# Antibody variants against a CENP-V/GFA domain protein

The target is a CENP-V/GFA domain-containing protein from Pseudomonadota, possibly a single domain of it. The binder is an antibody Fv.

Target sequence: MQTEKTLNGECLCGEVSWKMNGPYEFFGMCQCSRCRKVTGAAFATNLFVKPEQFVWLSGENNRGEFALPSPNTFGNAFCHNCGSRVPRQTSRGWMLLPLGSSIKSPNIKPTLVCPEDHTDWFTRLDEII

Starting binder: VH: QVQLVQSGAEVKKPGSSVKVSCKASGYTFTNGDISWVRQAPGQGLEYLGIIILLNDKTNYNEKFKGRVTITADKSTSTAYMELSSLRSEDTAVYYCARDDAFDEVPIALMAVWGQGTMVTVSS VL: DVVMTQSPLSLPVTLGQPASISCRSSQSLRLDRDNSLLYWFQQRPGQSPRRLIYEASKRSSGVPDRFSGSGSGTDFTLKISRVEAEDVGVYYCMQAIQDPLTFGQGTKLEIK

Backbone model:
Amino acid sequence: MQTEKTLNGECLCGEVSWKMNGPYEFFGMCQCSRCRKVTGAAFATNLFVKPEQFVWLSGENNRGEFALPSPNTFGNAFCHNCGSRVPRQTSRGWMLLPLGSSIKSPNIKPTLVCPEDHTDWFTRLDEII
Amino acid sequence: QVQLVQSGAEVKKPGSSVKVSCKASGYTFTNGDISWVRQAPGQGLEYLGIIILLNDKTNYNEKFKGRVTITADKSTSTAYMELSSLRSEDTAVYYCARDDAFDEVPIALMAVWGQGTMVTVSS
Amino acid sequence: DVVMTQSPLSLPVTLGQPASISCRSSQSLRLDRDNSLLYWFQQRPGQSPRRLIYEASKRSSGVPDRFSGSGSGTDFTLKISRVEAEDVGVYYCMQAIQDPLTFGQGTKLEIK
């Protein structure tokens, strides 16, 4: 069940900030090697919304971007000052929001993505807790 | 859970067109993309194209460009493939298929397949 | 178009024995350092294709662990560690690095 709530987020230094209006399209916890490399963690928590639901509040021009070469690119955007992951528009047209950057913690649950590509030291959150 | 149910078999004459439907259930329709693939009798698989359901963008195999049209009706959770100017070599089983999960790279392509629709083109 | 070449095209196997199917692409399928956009499908007689492997080595949900995929770049292999009767069918590789998506010719696996 998607929420109708508004979320705000920002990078570590605060120069890049954003807002989204619900409902979101998809919320994924992806364990693929690409997501692990861009986060430096066992997974990424990515929220996807339509572009019309997303607004830059500050610092859109203070972002760097990288994309792998392919017809369906994987990439990353980051704050040029602090390096934090920041939102970007994907090749499929959705805005990808790194949900760990939200100012308030929404009460939503992700769908597990690419669980078979997990690291040996982390398979599932419930196995740690 | 996730199911793709296609329309029934069709017999068509050369020069006509056919429109095959693919109804999705068990997931949010816009939460994945629909690909179309065909298989002539005794032959291998051949890709026709894809529709990206978020923005209705399509991408067609150049071999079929101009003859194939892929559309979707989000209100009925149904995708459609129309092939025009039919020839006898278009006789095939036509399949729809979709992703099983969304990543920003479509790494989970064609995870779920419809049952197939036989289209026979004969004089 | 990226040409996908499978070998062998016909594969008779004794029940319980291993089987191996090769797939070679005319261009690299490498998306990144660790991943190639290569897929394997199984089509049992009279059925729709079923995805077995995505990204060269990742098993789809519900696929038995006797199926494994390996390889990168241009050379890929599907292995069945112990062939069972239900494994009879045609196996196809597919690339997704470049439009149009293209399939190999198929490998027909039969129990001898």
């Amino acid at each position: 069940m998607q929420t109708e709530k508004t979320l705000n987020g920002e990078c570590l230094c605060g120069e890049v900030s954003w807002k989204m209006n619900g409902p979101y399209e998809f919320f994924g916890m992806c364990q693929c090697s690409r997501c692990r490399k861009v986060t430096g963690a066992a997974f990424a928590t990515n929220l996807f919304v339509k572009p019309e639901q997303f607004v830059w509040l500050s610092g859109e021009n203070n972002r760097g971007e990288f994309a792998l070469p392919s017809p369906n690119t994987f990439g990353n955007a980051f704050c040029h000052n602090c390096g934090s992951r920041v939102p970007r528009q994907t090749s499929r047209g959705w805005m990808l929001l790194p949900l760990g950057s939200s100012i308030k913690s929404p009460n939503i649950k992700p769908t597990l993505v690419c669980p078979e590509d997990h690291t040996d030291w982390f398979t599932r959150l419930d196995e740690i807790i | 859970q996730v199911q793709l149910v296609q329309s029934g078999a069709e017999v068509k004459k050369p020069g006509s067109s056919v429109k095959v439907s693919c109804k999705a259930s068990g997931y949010t329709f816009t939460n994945g993309d629909i690909s179309w693939v065909r298989q002539a009798p005794g032959q291998g698989l051949e890709y026709l194209g894809i529709i990206i359901l978020l923005n209705d963008k399509t991408n067609y195999n150049e071999k079929f460009k101009g003859r194939v049209t892929i559309t979707a009706d989000k209100s009925t959770s149904t995708a459609y493939m129309e092939l025009s100017s039919l020839r006898s070599e278009d006789t095939a089983v036509y399949y729809c298929a979709r992703d099983d999960a969304f990543d920003e790279v479509p790494i989970a392509l064609m995870a779920v397949w419809g049952q197939g629709t036989m289209v026979t083109v004969s004089s | 178009d990226v040409v996908m070449t499978q070998s062998p095209l016909s594969l008779p196997v004794t029940l319980g024995q291993p089987a191996s199917i090769s797939c070679r692409s005319s261009q690299s399928l490498r998306l990144d350092r660790d991943n190639s956009l290569l897929y394997w499908f199984q089509q049992r007689p009279g059925q729709s294709p079923r995805r077995l492997i995505y990204e060269a080595s990742k098993r789809s949900s519900g696929v038995p662990d006797r199926f494994s995929g390996s390889g990168s770049g241009t050379d890929f292999t599907l292995k069945i560690s112990r062939v069972e009767a239900e494994d009879v069918g045609v196996y196809y590789c597919m690339q997704a690095i470049q439009d149009p998506l293209t399939f190999g010719q198929g490998t027909k696996l039969e129990i001898k």

The target site spans helices, strands and loops, and includes aromatic residues (F26, F48, F74, W94), basic ones (R34, K37, R88, R92) and acidic ones (E25, E116, D117). Numbering runs sequentially along each chain, without an antibody scheme.

Every structure and binding outcome here comes from computation rather than experiment. Each design is built on and compared with the template, the best design so far.

## Heavy-chain L54D

Q: Heavy-chain L54, in CDR-H2, rests against target K50, G93 and W94. Would L54D hurt binding?

A: Yes, it is predicted to hurt, so leucine stays. The variant cannot be placed reliably, but a short, charged side chain probably suits this largely nonpolar contact poorly.

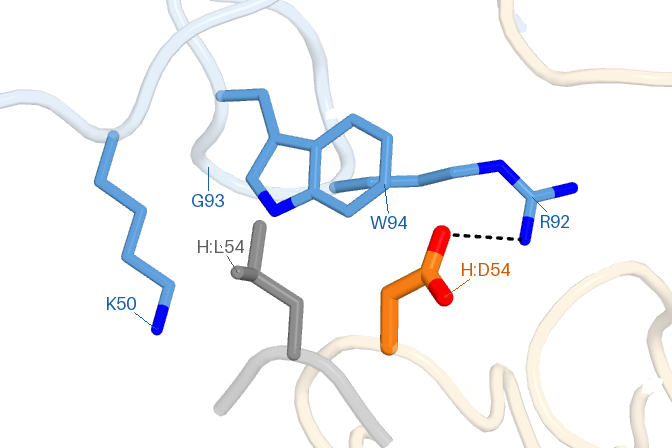
Heavy-chain L54D, with the old side chain gray, the new one orange, and target K50, R92, G93 and W94 blue. Only one of the repeated predictions is pictured each time, with dashes for its possible hydrogen bonds; the text counts only contacts that most of the models share.

## Heavy-chain F102W

Q: Heavy-chain F102, in CDR-H3, sits among target F26, F48 and W94. In which direction does F102W push binding?

A: Predicted binding stays about level, and the template is unchanged. Tryptophan keeps target F26 and W94 but loses F48, while heavy-chain E104 loses target L96. The aromatic patch seems to tolerate a larger ring without rewarding it.

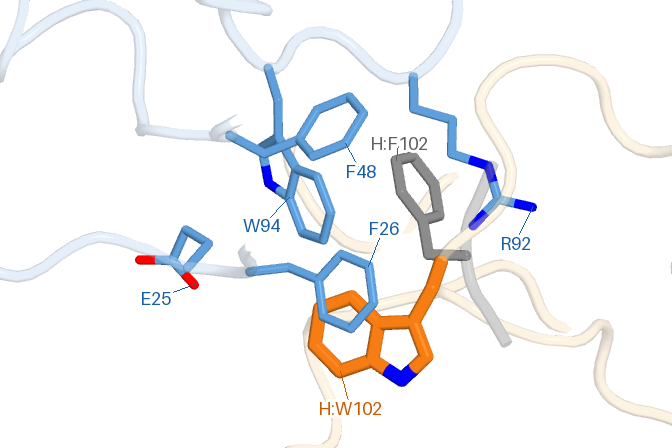
Heavy-chain F102W beside target E25, F26, F48, R92 and W94.

## Heavy-chain T30I + heavy-chain D103S + light-chain K58R

Q: Heavy-chain T30 (CDR-H1) grazes target E25 and W94, and heavy-chain D103 (CDR-H3) grazes target R92, V113 and C114. Light-chain K58 (CDR-L2) forms a salt bridge with target D117, near the like charge of target R34. Where does T30I + D103S + K58R stand relative to the template?

A: Far ahead in predicted binding, and it becomes the template. Isoleucine lies against target W94, serine has no lasting contact, and arginine keeps lysine's neighbors. Heavy-chain E104 loses its hydrogen bond to the target G75 backbone. Better nonpolar packing may contribute, but no mutation is tested alone.

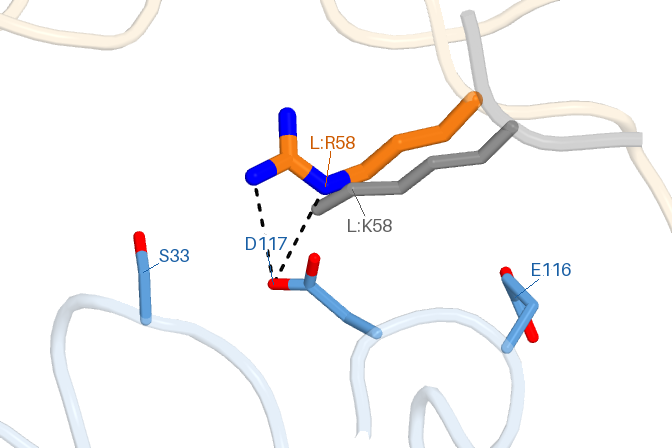
Light-chain K58R with target S33, E116 and D117.

## Heavy-chain D33Q + light-chain L31T + light-chain A96T

Q: Heavy-chain D33 (CDR-H1) forms a salt bridge with target R92, light-chain L31 (CDR-L1) touches target R34 and L68, and light-chain A96 (CDR-L3) has no steady target partner. Say we introduce D33Q + L31T + A96T: gain, loss or no real change?

A: A large predicted loss, so none is kept. No dependable pose emerges. Removing the charge or shortening the leucine could be responsible, but the effects cannot be separated.

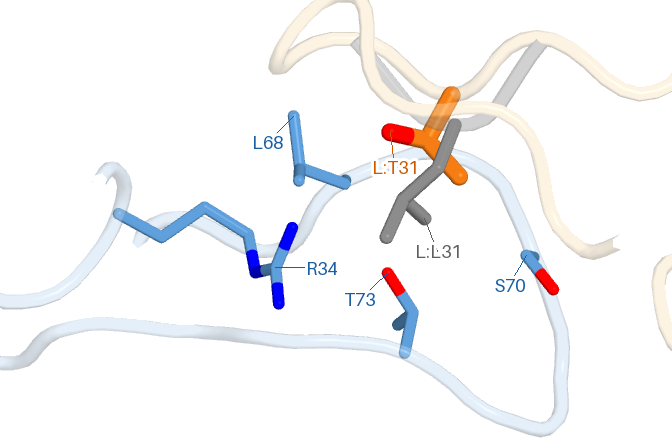
Light-chain L31T, laid onto the earlier design's pose, with target R34, L68, S70 and T73.

## Heavy-chain I30F + D99S + A101L

Q: Heavy-chain I30 (CDR-H1) and A101 (CDR-H3) both touch target W94, while heavy-chain D99 (CDR-H3) forms a salt bridge with target R92. Would I30F + D99S + A101L hurt binding?

A: No, little effect is predicted, and the template stays. Phenylalanine only brushes target W94, serine and leucine lack steady contacts, and light-chain L31 loses target R34. Heavy-chain V105 gains contact with target N72 and R92, which may offset those losses.

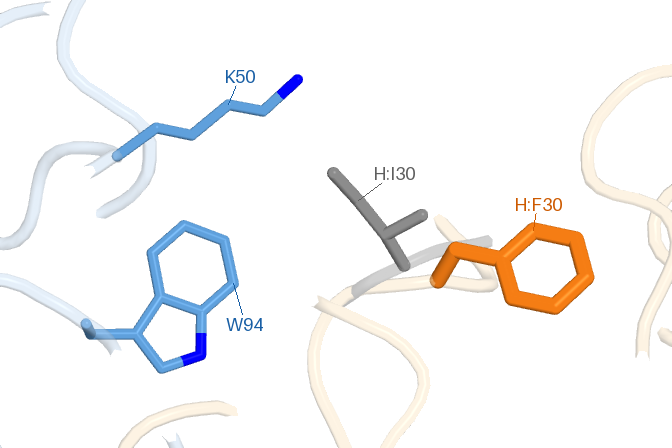
Heavy-chain I30F near target K50 and W94.

## Heavy-chain A101L

Q: In the template, heavy-chain A101 lies against target W94. Which way does A101L alone push binding?

A: Downward, by prediction, so alanine stays. Leucine merely skims target V113, and heavy-chain F102 loses target E25. The larger side chain may fit poorly beside target W94, a cost the accompanying mutations perhaps masked in the previous design.

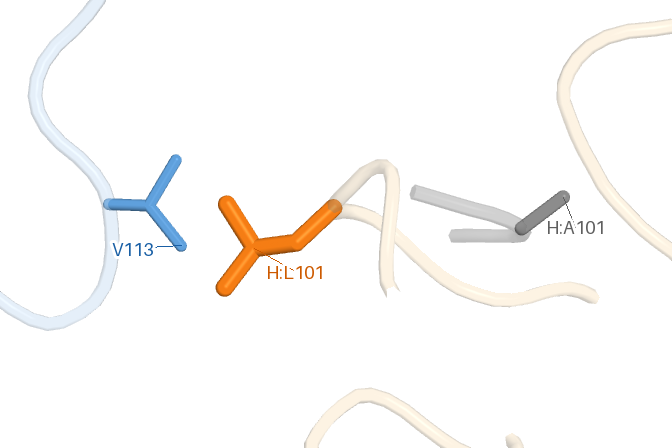
Heavy-chain A101L near target V113, with the old binder laid onto the new pose.

## Light-chain L31Y + D32V + A96N

Q: Light-chain L31 and D32 (CDR-L1) both touch target R34 and L68, the aspartate forming a salt bridge with the arginine. Light-chain A96 (CDR-L3) has no steady contact. Where does L31Y + D32V + A96N stand against the template?

A: Far behind in predicted binding, and it is set aside. Its pose is uncertain. A lost charge and added bulk near target R34 are plausible causes, though the CDR-L3 mutation could also matter.

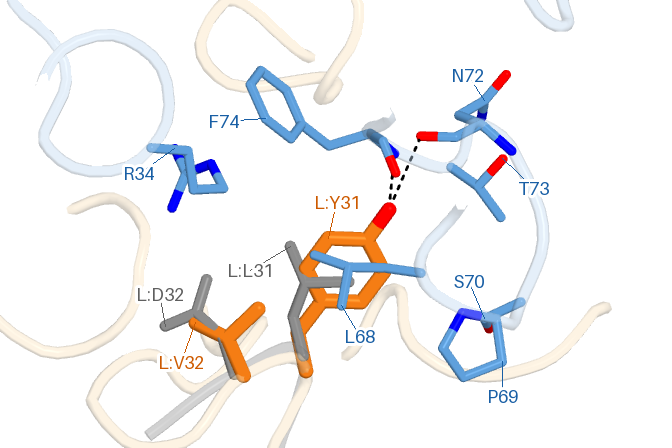
Light-chain L31Y + D32V with nearby target residues, including R34, L68 and F74.

## Heavy-chain D100S

Q: Heavy-chain D100, in CDR-H3, makes no lasting target contact. Say we introduce D100S: gain, loss or no real change?

A: No real change is predicted, so the template stands. The new residue makes a backbone hydrogen bond with target R92, apparently worth little. The negative charge here seems dispensable.

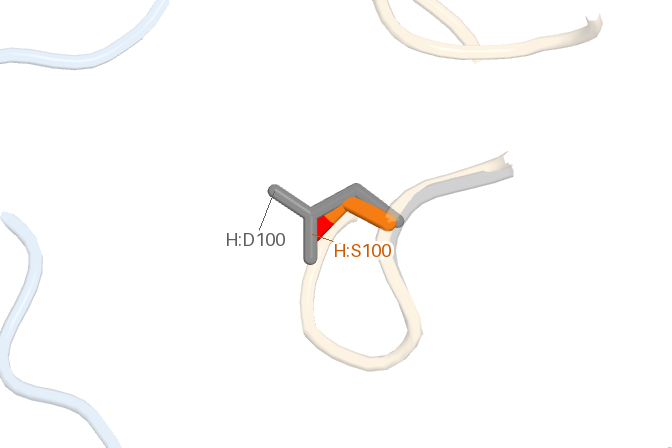
Heavy-chain D100S, with no target residue close enough to draw.

## Light-chain Y54S

Q: Light-chain Y54, a framework residue, hydrogen-bonds to target E116. Would Y54S weaken binding?

A: No, it is expected to make little difference, and tyrosine stays. Serine has no stable contact, but light-chain R58 gains a salt bridge to target E116, possibly compensating.

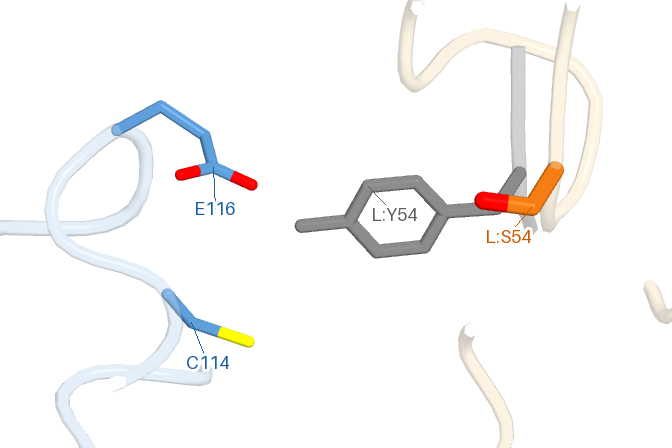
Light-chain Y54S with target C114 and E116.

## Light-chain N35L

Q: Light-chain N35, in CDR-L1, hydrogen-bonds to target S33. In which direction does N35L move binding?

A: Sharply downward in the prediction, so it is dropped. There is no trustworthy pose to inspect. Leucine is similar in size, but its side chain cannot hydrogen-bond, suggesting that the polar amide matters.

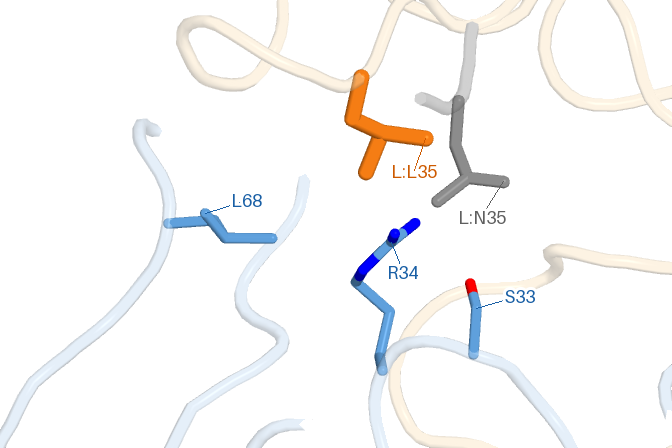
Light-chain N35L with target S33, R34 and L68.

## Light-chain E55L

Q: Light-chain E55, in CDR-L2, forms a salt bridge with target R34. Where does E55L rank against the template?

A: Far behind in computed binding, so glutamate stays. The variant has no reliable placement, but leucine presumably deprives target R34 of an important countercharge.

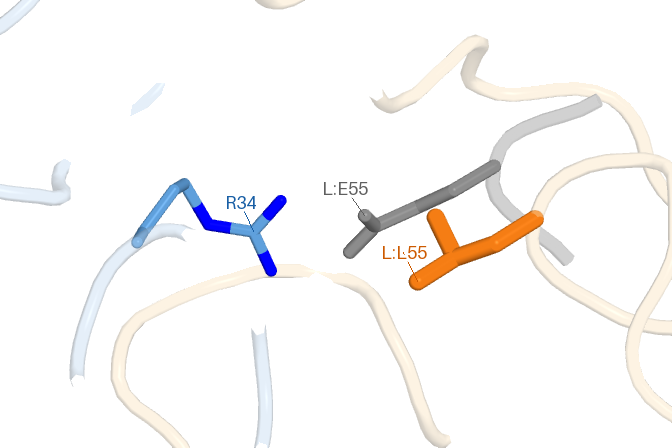
Light-chain E55L beside target R34.

## Heavy-chain I52D

Q: Heavy-chain I52, in CDR-H2, leans on target R92. Suppose we make I52D: gain, loss or no real change?

A: A large predicted loss, and isoleucine stays. The new contacts are uncertain. Although an acid beside arginine looks attractive, heavy-chain D33 and D99 already pair with target R92 in the template. Another may crowd negative charges together while sacrificing packing.

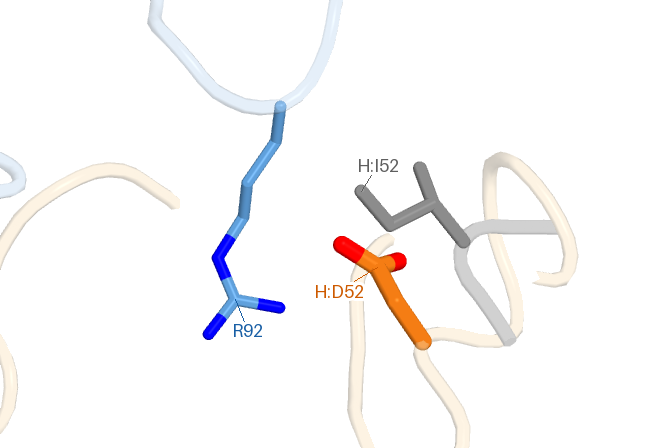
Heavy-chain I52D beside target R92.

## Heavy-chain D100F

Q: The template's heavy-chain D100, in CDR-H3, has no steady target partner. Would D100F hurt binding?

A: No, it is predicted to help, and this design becomes the template. Phenylalanine settles against target F26. Since serine here changes little, the gain probably comes from added aromatic contact more than from removing the charge.

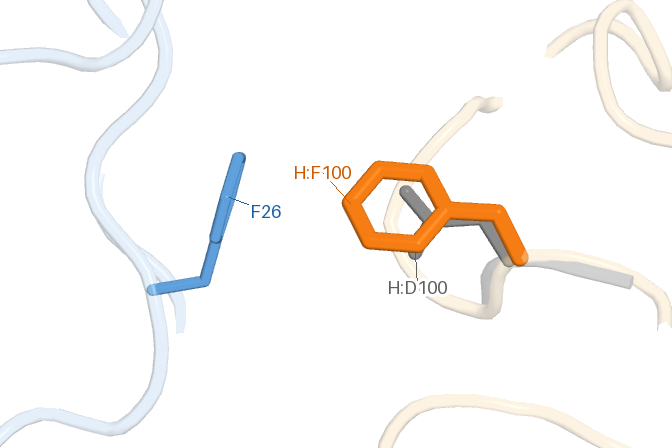
Heavy-chain D100F beside target F26.

## Heavy-chain N31T

Q: Heavy-chain N31, in CDR-H1, only just reaches target E25. Which way does N31T push binding?

A: Upward, by prediction, and the mutation is kept. Threonine sits more firmly against target E25, while light-chain Y54 loses packing against target E116 but keeps its hydrogen bond. The branched side chain may fill this space better.

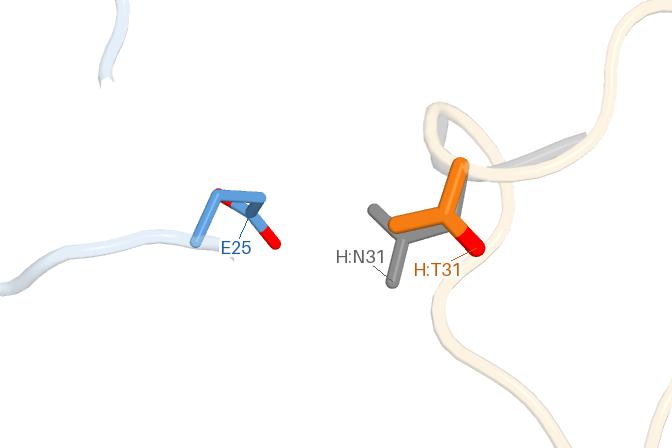
Heavy-chain N31T beside target E25.

## The resulting design

The best design carries heavy-chain T30I + N31T + D100F + D103S and light-chain K58R. It is predicted to bind far better than the start, with a confidently modelled interface.

Final binder: VH: QVQLVQSGAEVKKPGSSVKVSCKASGYTFITGDISWVRQAPGQGLEYLGIIILLNDKTNYNEKFKGRVTITADKSTSTAYMELSSLRSEDTAVYYCARDFAFSEVPIALMAVWGQGTMVTVSS VL: DVVMTQSPLSLPVTLGQPASISCRSSQSLRLDRDNSLLYWFQQRPGQSPRRLIYEASRRSSGVPDRFSGSGSGTDFTLKISRVEAEDVGVYYCMQAIQDPLTFGQGTKLEIK

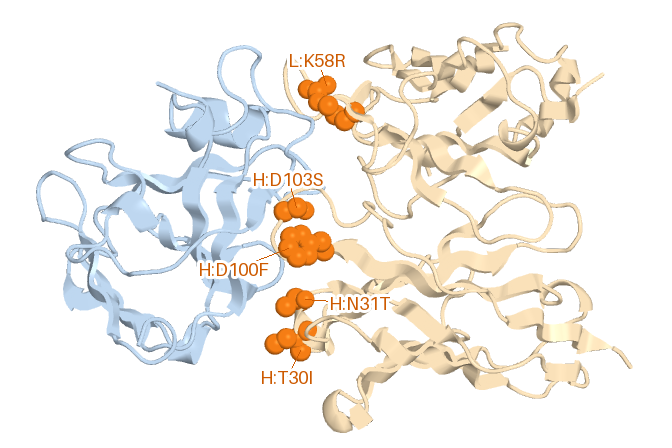
The final complex, with the target pale blue, the binder pale orange, and side chains that differ from the start as orange spheres.

## What this target wants from a binder

The predictions favor nonpolar side chains on the target's aromatic patch: heavy-chain I30 and L54 against target W94, heavy-chain F100 against target F26, and an aromatic ring at heavy-chain 102 spanning both. Nearby, they prefer threonine to asparagine at heavy-chain 31.

Elsewhere they favor matched polar partners, especially light-chain E55 for target R34 and light-chain N35 for target S33. Target R92 takes both an acid, heavy-chain D33, and a nonpolar neighbor, heavy-chain I52. Modelled salt bridges also join heavy-chain E104, light-chain D34 and light-chain R58 to target R88, K37 and D117 respectively, though their individual worth is untested.

The predictions disfavor aspartate at heavy-chain 52 or 54, leucine at light-chain 35 or 55, and leucine alone at heavy-chain 101. Both combinations that alter light-chain 31 and 96 also fare badly, with no single mutation identifiable as the cause.